User: What chemical problem does this site pose for a binder?

Advisor: The target, a type II toxin-antitoxin system RelE/ParE family toxin from Chromatiaceae, offers hydrophobic helical surface surrounded by acidic side chains, with arginines near an adjoining strand. A binder has to cover the greasy part while accommodating both kinds of charge. All structures and outcomes here come from computation rather than measurement, so real binding may differ.

User: Here are the sequences.

Target: MTGKPLIRRKRARRDLEEAADDYFAEGGEALELRFIDAIEHTLNLIADRPAIGSLRYAHALQRSDLRCFQAKRFPYLVFYIEFPDRIDVLRILHGRRDIPTNLQEASGDDDDF

Starting minibinder: PFPPPFRAAYDLIEYYYRKDGFLSREDLRSILALLDEMMENEDENPRFFFFNFRIRREIRRRLERLLRRLRR

Backbone model:
């Protein structure tokens, strides 16, 4: 944890709450906690090495610096941008269910993606 | 048994329950909303975000179970 501060924007925090609710409904506390652990691990990797994320969606979303990285063993992608002084996590989205719709909704001009 | 911000929420629940002998659903929802606001204001530090996130989810589950028991 010696890198830049990593900031979770409000929309990404809501995404995490919603995904945690979904996993609790699917497999109870045990599955939910494994998911939360996976997201925490993913954010730690990003904070340590922000360049590991893919630019796969940057062109489609017209955000040239937008990176994503998939959580281990869960189909969730963490979307983030590295700035000179911080890293902003913008969204935490299900890779198949959320990407087309949320990409179009997130192509707007605000900070929430 | 709870971290300090959740201890305050617990004390509020106990106060309202003792005061009236029965907590309204509106009171419980108000306490849950306050707890969410308190957690949001505290979790800007990266070291504590996931610790507080896990605790907040546990407290919310306990309060929701209480709300279901008080409904008749």

Each candidate mutates the binder and is compared with the reference, the best design so far. What about F to H at position 50 with E to H at position 58? F50 packs against target L16, I36, I39, E40 and L43, while E58 sits near the like-charged target E29.

Advisor: The pair is predicted to weaken binding greatly, and no reliable pose emerges. Polar histidine probably suits that hydrophobic patch poorly, outweighing any relief from repulsion.

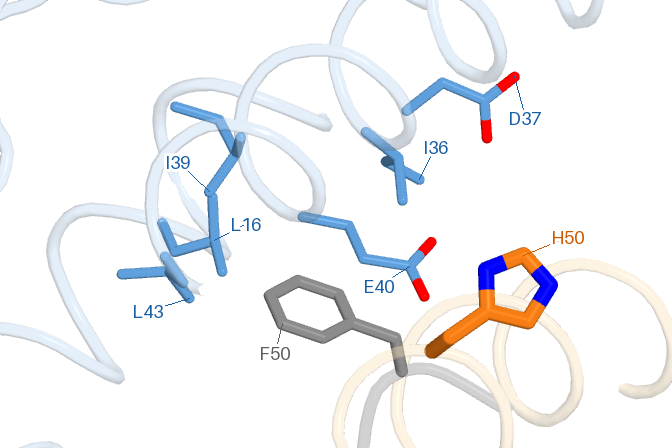
F to H at position 50 near target L16, I36 and L43, with the old side chain gray, the new one orange and target residues blue. The close-ups each come from a single predicted structure, whose polar contacts are dashed; only those that persist from model to model count as bonds in the text.

User: And E to M at position 44 with F to D at position 53? E44 forms a salt bridge with target R13; F53 lies against target L16, E17, A20 and I36.

Advisor: This scores far below the reference, with no dependable placement. Aspartate would put charge against hydrophobic surface and beside target E17, a plausible cause.

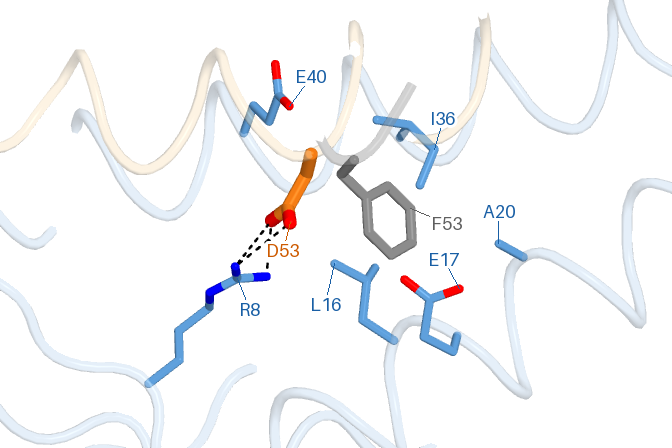
F to D at position 53, with target L16, E17, A20 and I36.

User: What about E to Y at position 44 with R to V at position 57? Besides E44's bridge, this replaces R57, which pairs with target E17, D21 and E32 and touches A20.

Advisor: The modelled interaction gets much weaker and the pose is uncertain. Valine cannot balance that acidic cluster, though either mutation could contribute.

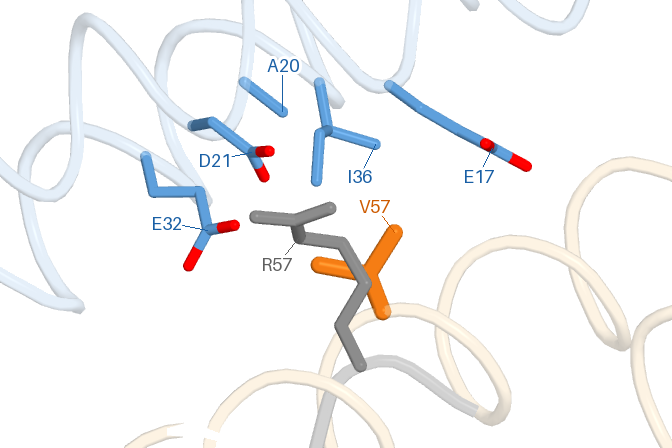
R to V at position 57, with target E17, D21 and E32.

User: Take F to R at position 49 and R to V at position 54. F49 rests on target R8, R13 and L16; R54 covers target L33 and I36 and bridges to D37 and E40.

Advisor: Predicted binding falls sharply, without a trustworthy pose. Arginine at 49 would face positive charges, and valine at 54 cannot form salt bridges, so both are suspect.

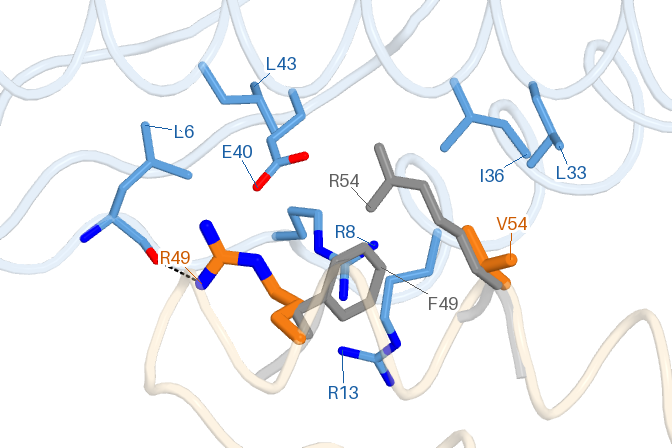
F to R at position 49 and R to V at position 54, with target R8, R13, L33 and E40.

User: How about E to L at position 44 and P to Y at position 46? E44 pairs with target R13, and P46 grazes target L6 and R8.

Advisor: The candidate scores below the reference. Y46 hydrogen-bonds to target N44, but L44 only brushes target I7, perhaps too little to repay the lost bridge.

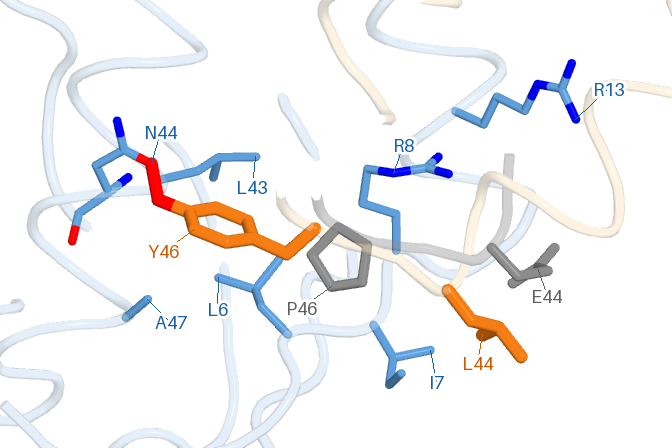
E to L at position 44 and P to Y at position 46, with target I7, R13 and N44.

User: And E to H at position 40 with R to S at position 57? Binder E40 barely reaches target K10 and R13, whereas R57 engages the acidic cluster.

Advisor: These are predicted to weaken binding severely, leaving the pose unresolved. Like valine, serine is short and uncharged, suggesting that position 57 needs reach and positive charge.

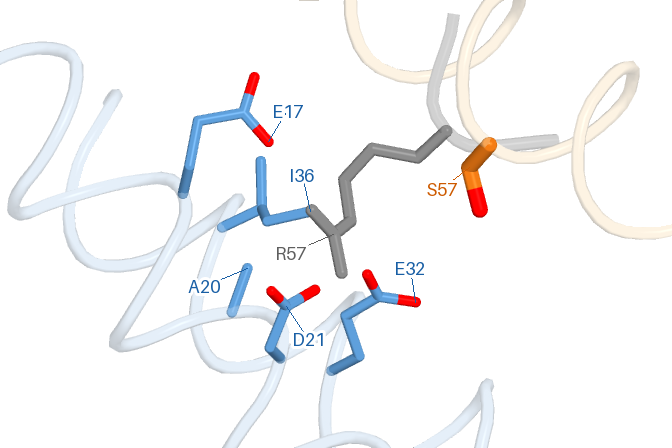
R to S at position 57, laid onto the reference pose, with target E17, D21 and E32.

User: What of R to H at position 61 with L to E at position 67? R61 leans on target F24 and bridges to E29 and E32; L67 has no steady contact.

Advisor: The modelled interaction gets stronger, making this the reference. H61 packs against target F24, E29 and E32 and hydrogen-bonds to E32, while E67 stays off the interface. Binder D36 gains a bridge to target R13, although R56 now nears that arginine and R57 loses target E17. The ring may fit well, but neither mutation is tested alone.

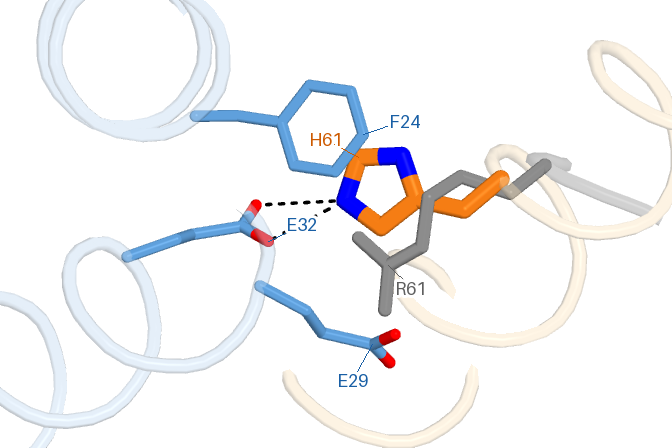
R to H at position 61, with target F24, E29 and E32.

User: Consider R to Y at position 54 with R to H at position 65. R54 bridges to target D37 and E40; R65 skims target E29.

Advisor: This scores below the new reference. Y54 still covers target L33 and I36, but hydrogen bonds replace the salt bridges, and H65 makes no lasting contact. Neutral tyrosine probably serves those acids less well.

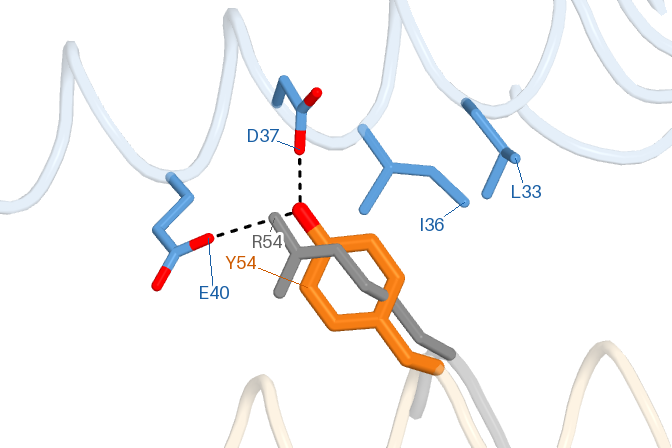
R to Y at position 54, with target L33, I36, D37 and E40.

User: Suppose R to Y at position 54 comes with D to Y at position 43, which has no stable target contact?

Advisor: Predicted binding weakens again. Y43 finds no partner, and Y54 keeps only target L33. The shared mutation points toward lost charge pairing, though both candidates also lose binder D36's bridge.

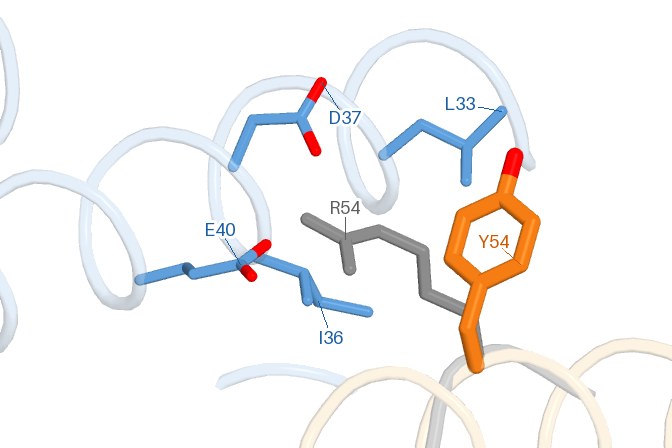
R to Y at position 54 in this candidate, with target L33, I36, D37 and E40.

User: And E to W at position 42 with F to D at position 49? E42 grazes target R8; F49 covers target R8, R13 and L16.

Advisor: The modelled interaction gets weaker. W42 settles against target R8, but D49 holds no steady contact. The added ring apparently cannot replace the one removed.

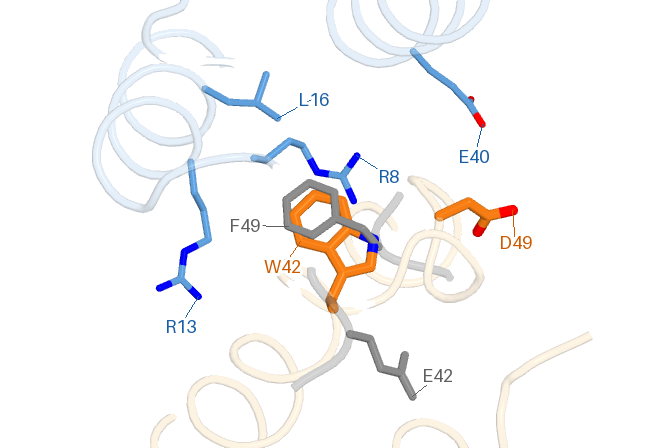
E to W at position 42 and F to D at position 49, with target R8, R13 and L16.

User: What about E to S at position 44 and F to N at position 50? E44 now rests on target I7, and F50 fills the hydrophobic patch.

Advisor: The candidate scores far below the reference and has no credible pose. As with histidine, a polar residue at 50 probably covers the patch poorly.

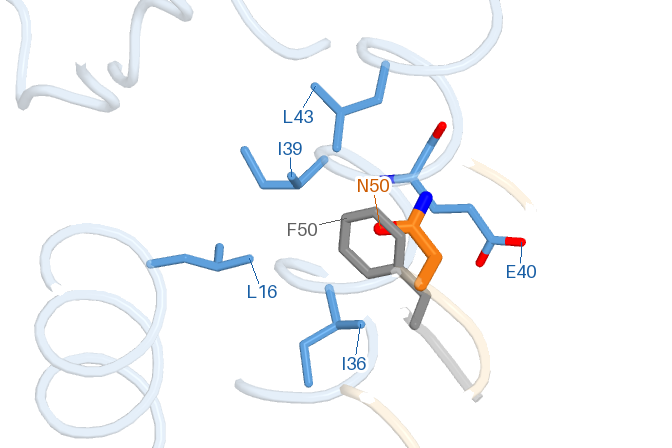
F to N at position 50, with target L16, I36, I39 and L43.

User: Take D to N at position 43 with H to R at position 61. D43 lacks a partner; H61 contacts target F24, E29 and E32.

Advisor: It scores level with the reference, which stays. N43 touches target I7 and makes a backbone hydrogen bond to R8, while R61 restores its salt bridges. Either both mutations matter little or they offset each other.

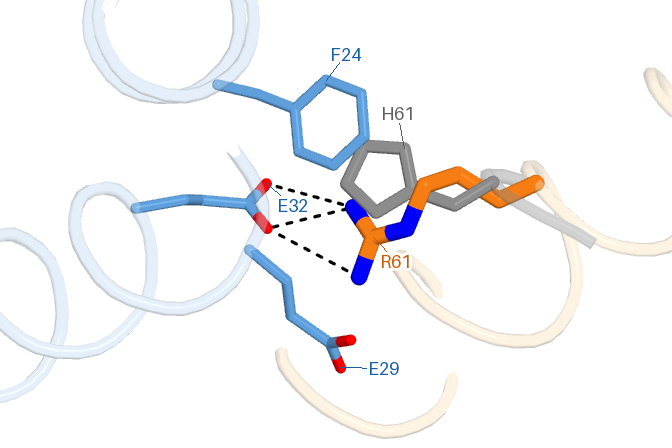
H to R at position 61, with target F24, E29 and E32.

User: How do E to D at position 44 and F to M at position 49 fare? E44 touches target I7, and F49 covers target R8, R13 and L16.

Advisor: They are predicted to weaken binding greatly, with no reliable pose. Flexible methionine may be a poor substitute for a flat ring against arginines.

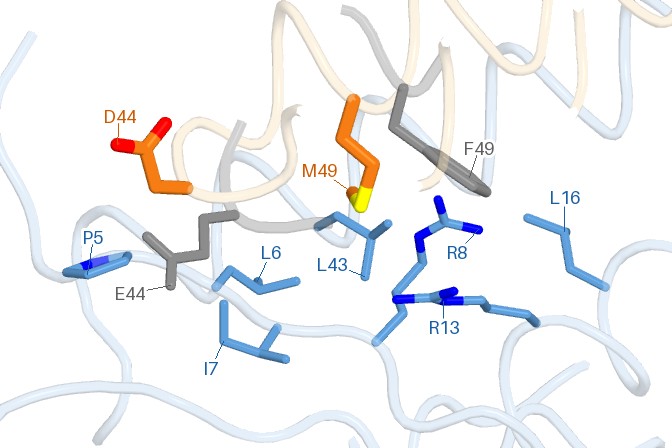
E to D at position 44 and F to M at position 49, with target I7, R8, R13 and L16.

User: And D to N at position 43 with P to Q at position 46? D43 makes no steady contact; P46 brushes target R8 and E40.

Advisor: This is predicted to strengthen binding and becomes the reference. N43 hydrogen-bonds to target R8, including its backbone; Q46 also bonds to R8 and packs against target L43. Amides both donate and accept hydrogen bonds, which likely suits this strand, though the credit cannot be divided.

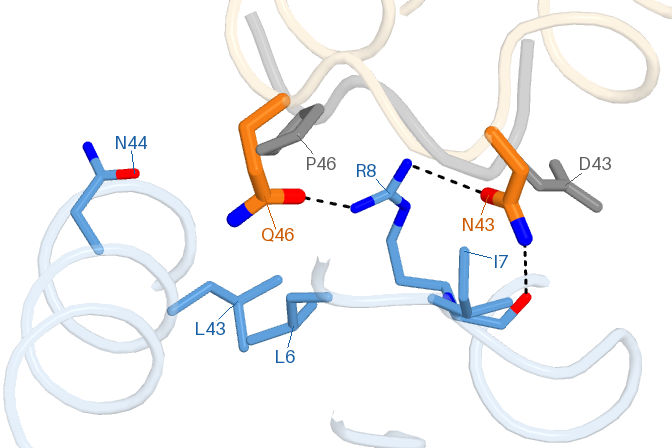
D to N at position 43 and P to Q at position 46, with target I7, R8 and L43.

User: What about D to E at position 27 and N to L at position 52? Neither residue steadily touches the target.

Advisor: The candidate scores above the reference and replaces it. Neither new residue engages the target, so contacts do not explain the gain. Both favor helices more than their predecessors, which might steady the fold.

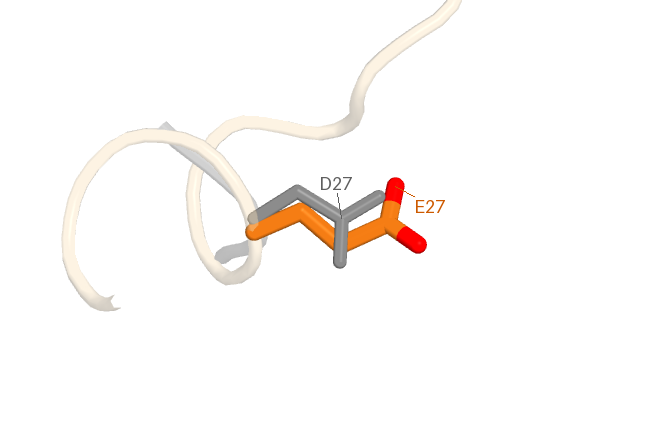
D to E at position 27, with no target residue close enough to draw.

User: Consider E to R at position 14 with E to G at position 44. E14 has no target partner; E44 lies on target P5 and I7.

Advisor: Predicted binding is essentially unchanged, so the reference holds. R14 remains unengaged and G44 skims target P5, L6 and I7. This loop side chain seems dispensable here.

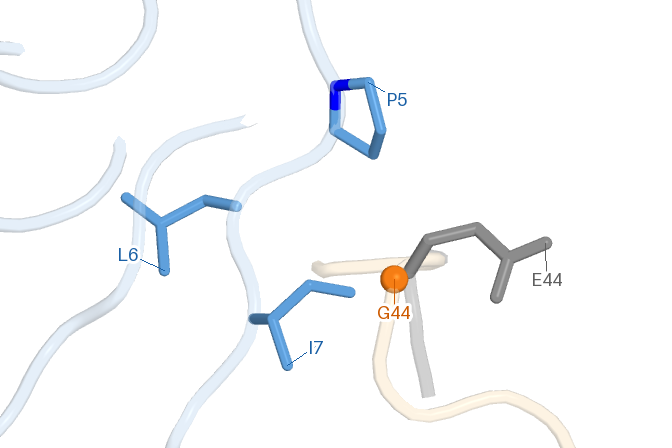
E to G at position 44, with target P5, L6 and I7.

User: And D to E at position 36 with R to Y at position 56? D36 bridges to target R13, while R56 sits near that same positive charge.

Advisor: This scores about even and is not kept. E36 preserves the bridge but approaches target E17, and Y56 only grazes target R13 and E17. One repulsion may simply replace another.

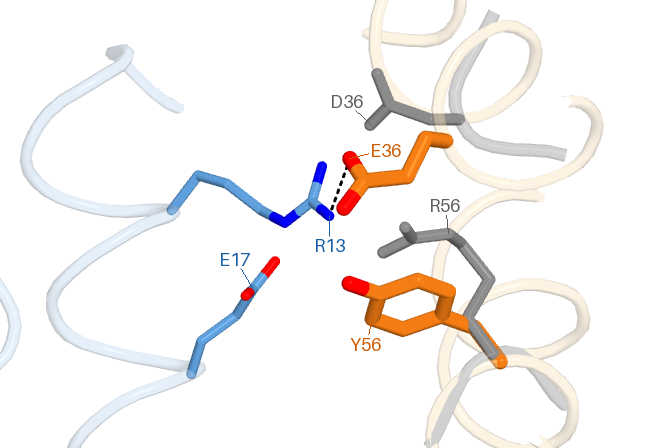
D to E at position 36 and R to Y at position 56, with target R13 and E17.

User: What of E to R at position 40 with E to D at position 44? Binder E40 now bridges to target R13, and E44 rests on target P5 and I7.

Advisor: The modelled interaction hardly changes, and the reference remains. Both new residues barely reach the target, so that bridge seems expendable. Tolerance of D44 here also suggests that methionine at 49 drove the earlier decline.

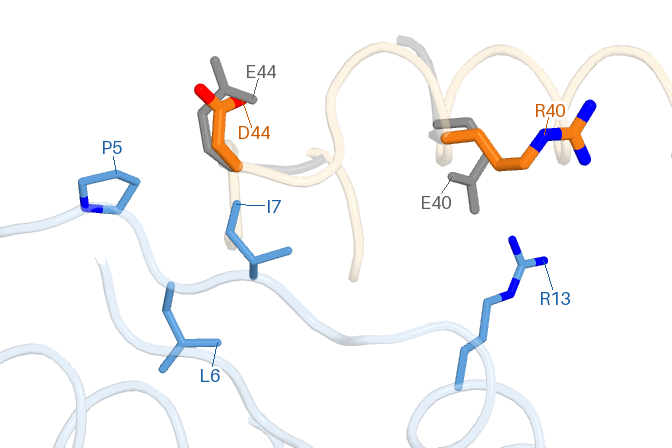
E to R at position 40 and E to D at position 44, with target P5, I7 and R13.

User: How about N to E at position 43 with F to D at position 49? N43 hydrogen-bonds to target R8; F49 packs against target R8 and R13.

Advisor: This scores far below the reference. D49 gains a salt bridge with target R8, but E43 merely brushes target I7 and R13, and binder D36 and E40 lose their bridges. Charge pairing apparently cannot replace the ring and hydrogen bonds.

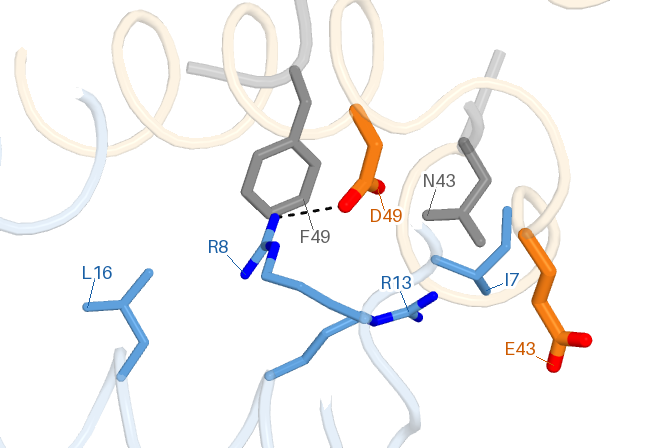
N to E at position 43 and F to D at position 49, with target I7, R8 and R13.

User: Which design comes out best?

Advisor: The one carrying E27, N43, Q46, L52, H61 and E67. It scores far above the start, with a confidently predicted interface.

Its sequence: PFPPPFRAAYDLIEYYYRKDGFLSREELRSILALLDEMMENENENQRFFFFLFRIRREIRHRLERLERRLRR

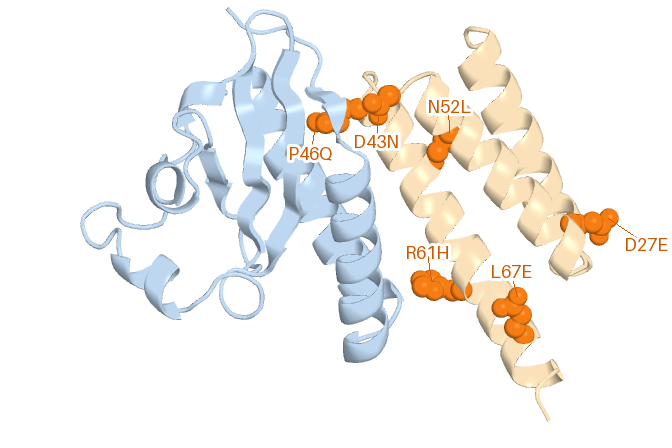
The whole final complex, with the target pale blue, the binder pale orange and side chains that differ from the start as orange spheres.

User: So what does this target want from a binder?

Advisor: With the caution that mutations come in pairs, the predictions favor phenylalanines at binder positions 50 and 53 over target L16 and I36, and at 49 against target R8 and R13. They favor arginine at 54 for target D37 and E40, and at 57 for target D21 and E32. Amides at 43 and 46 suit target R8, an acid at 36 pairs with target R13, and histidine or arginine at 61 covers target F24. Positions 40 and 44 appear more forgiving. Avoid polar or charged replacements for those phenylalanines, methionine at 49, and neutral side chains at 54 or 57.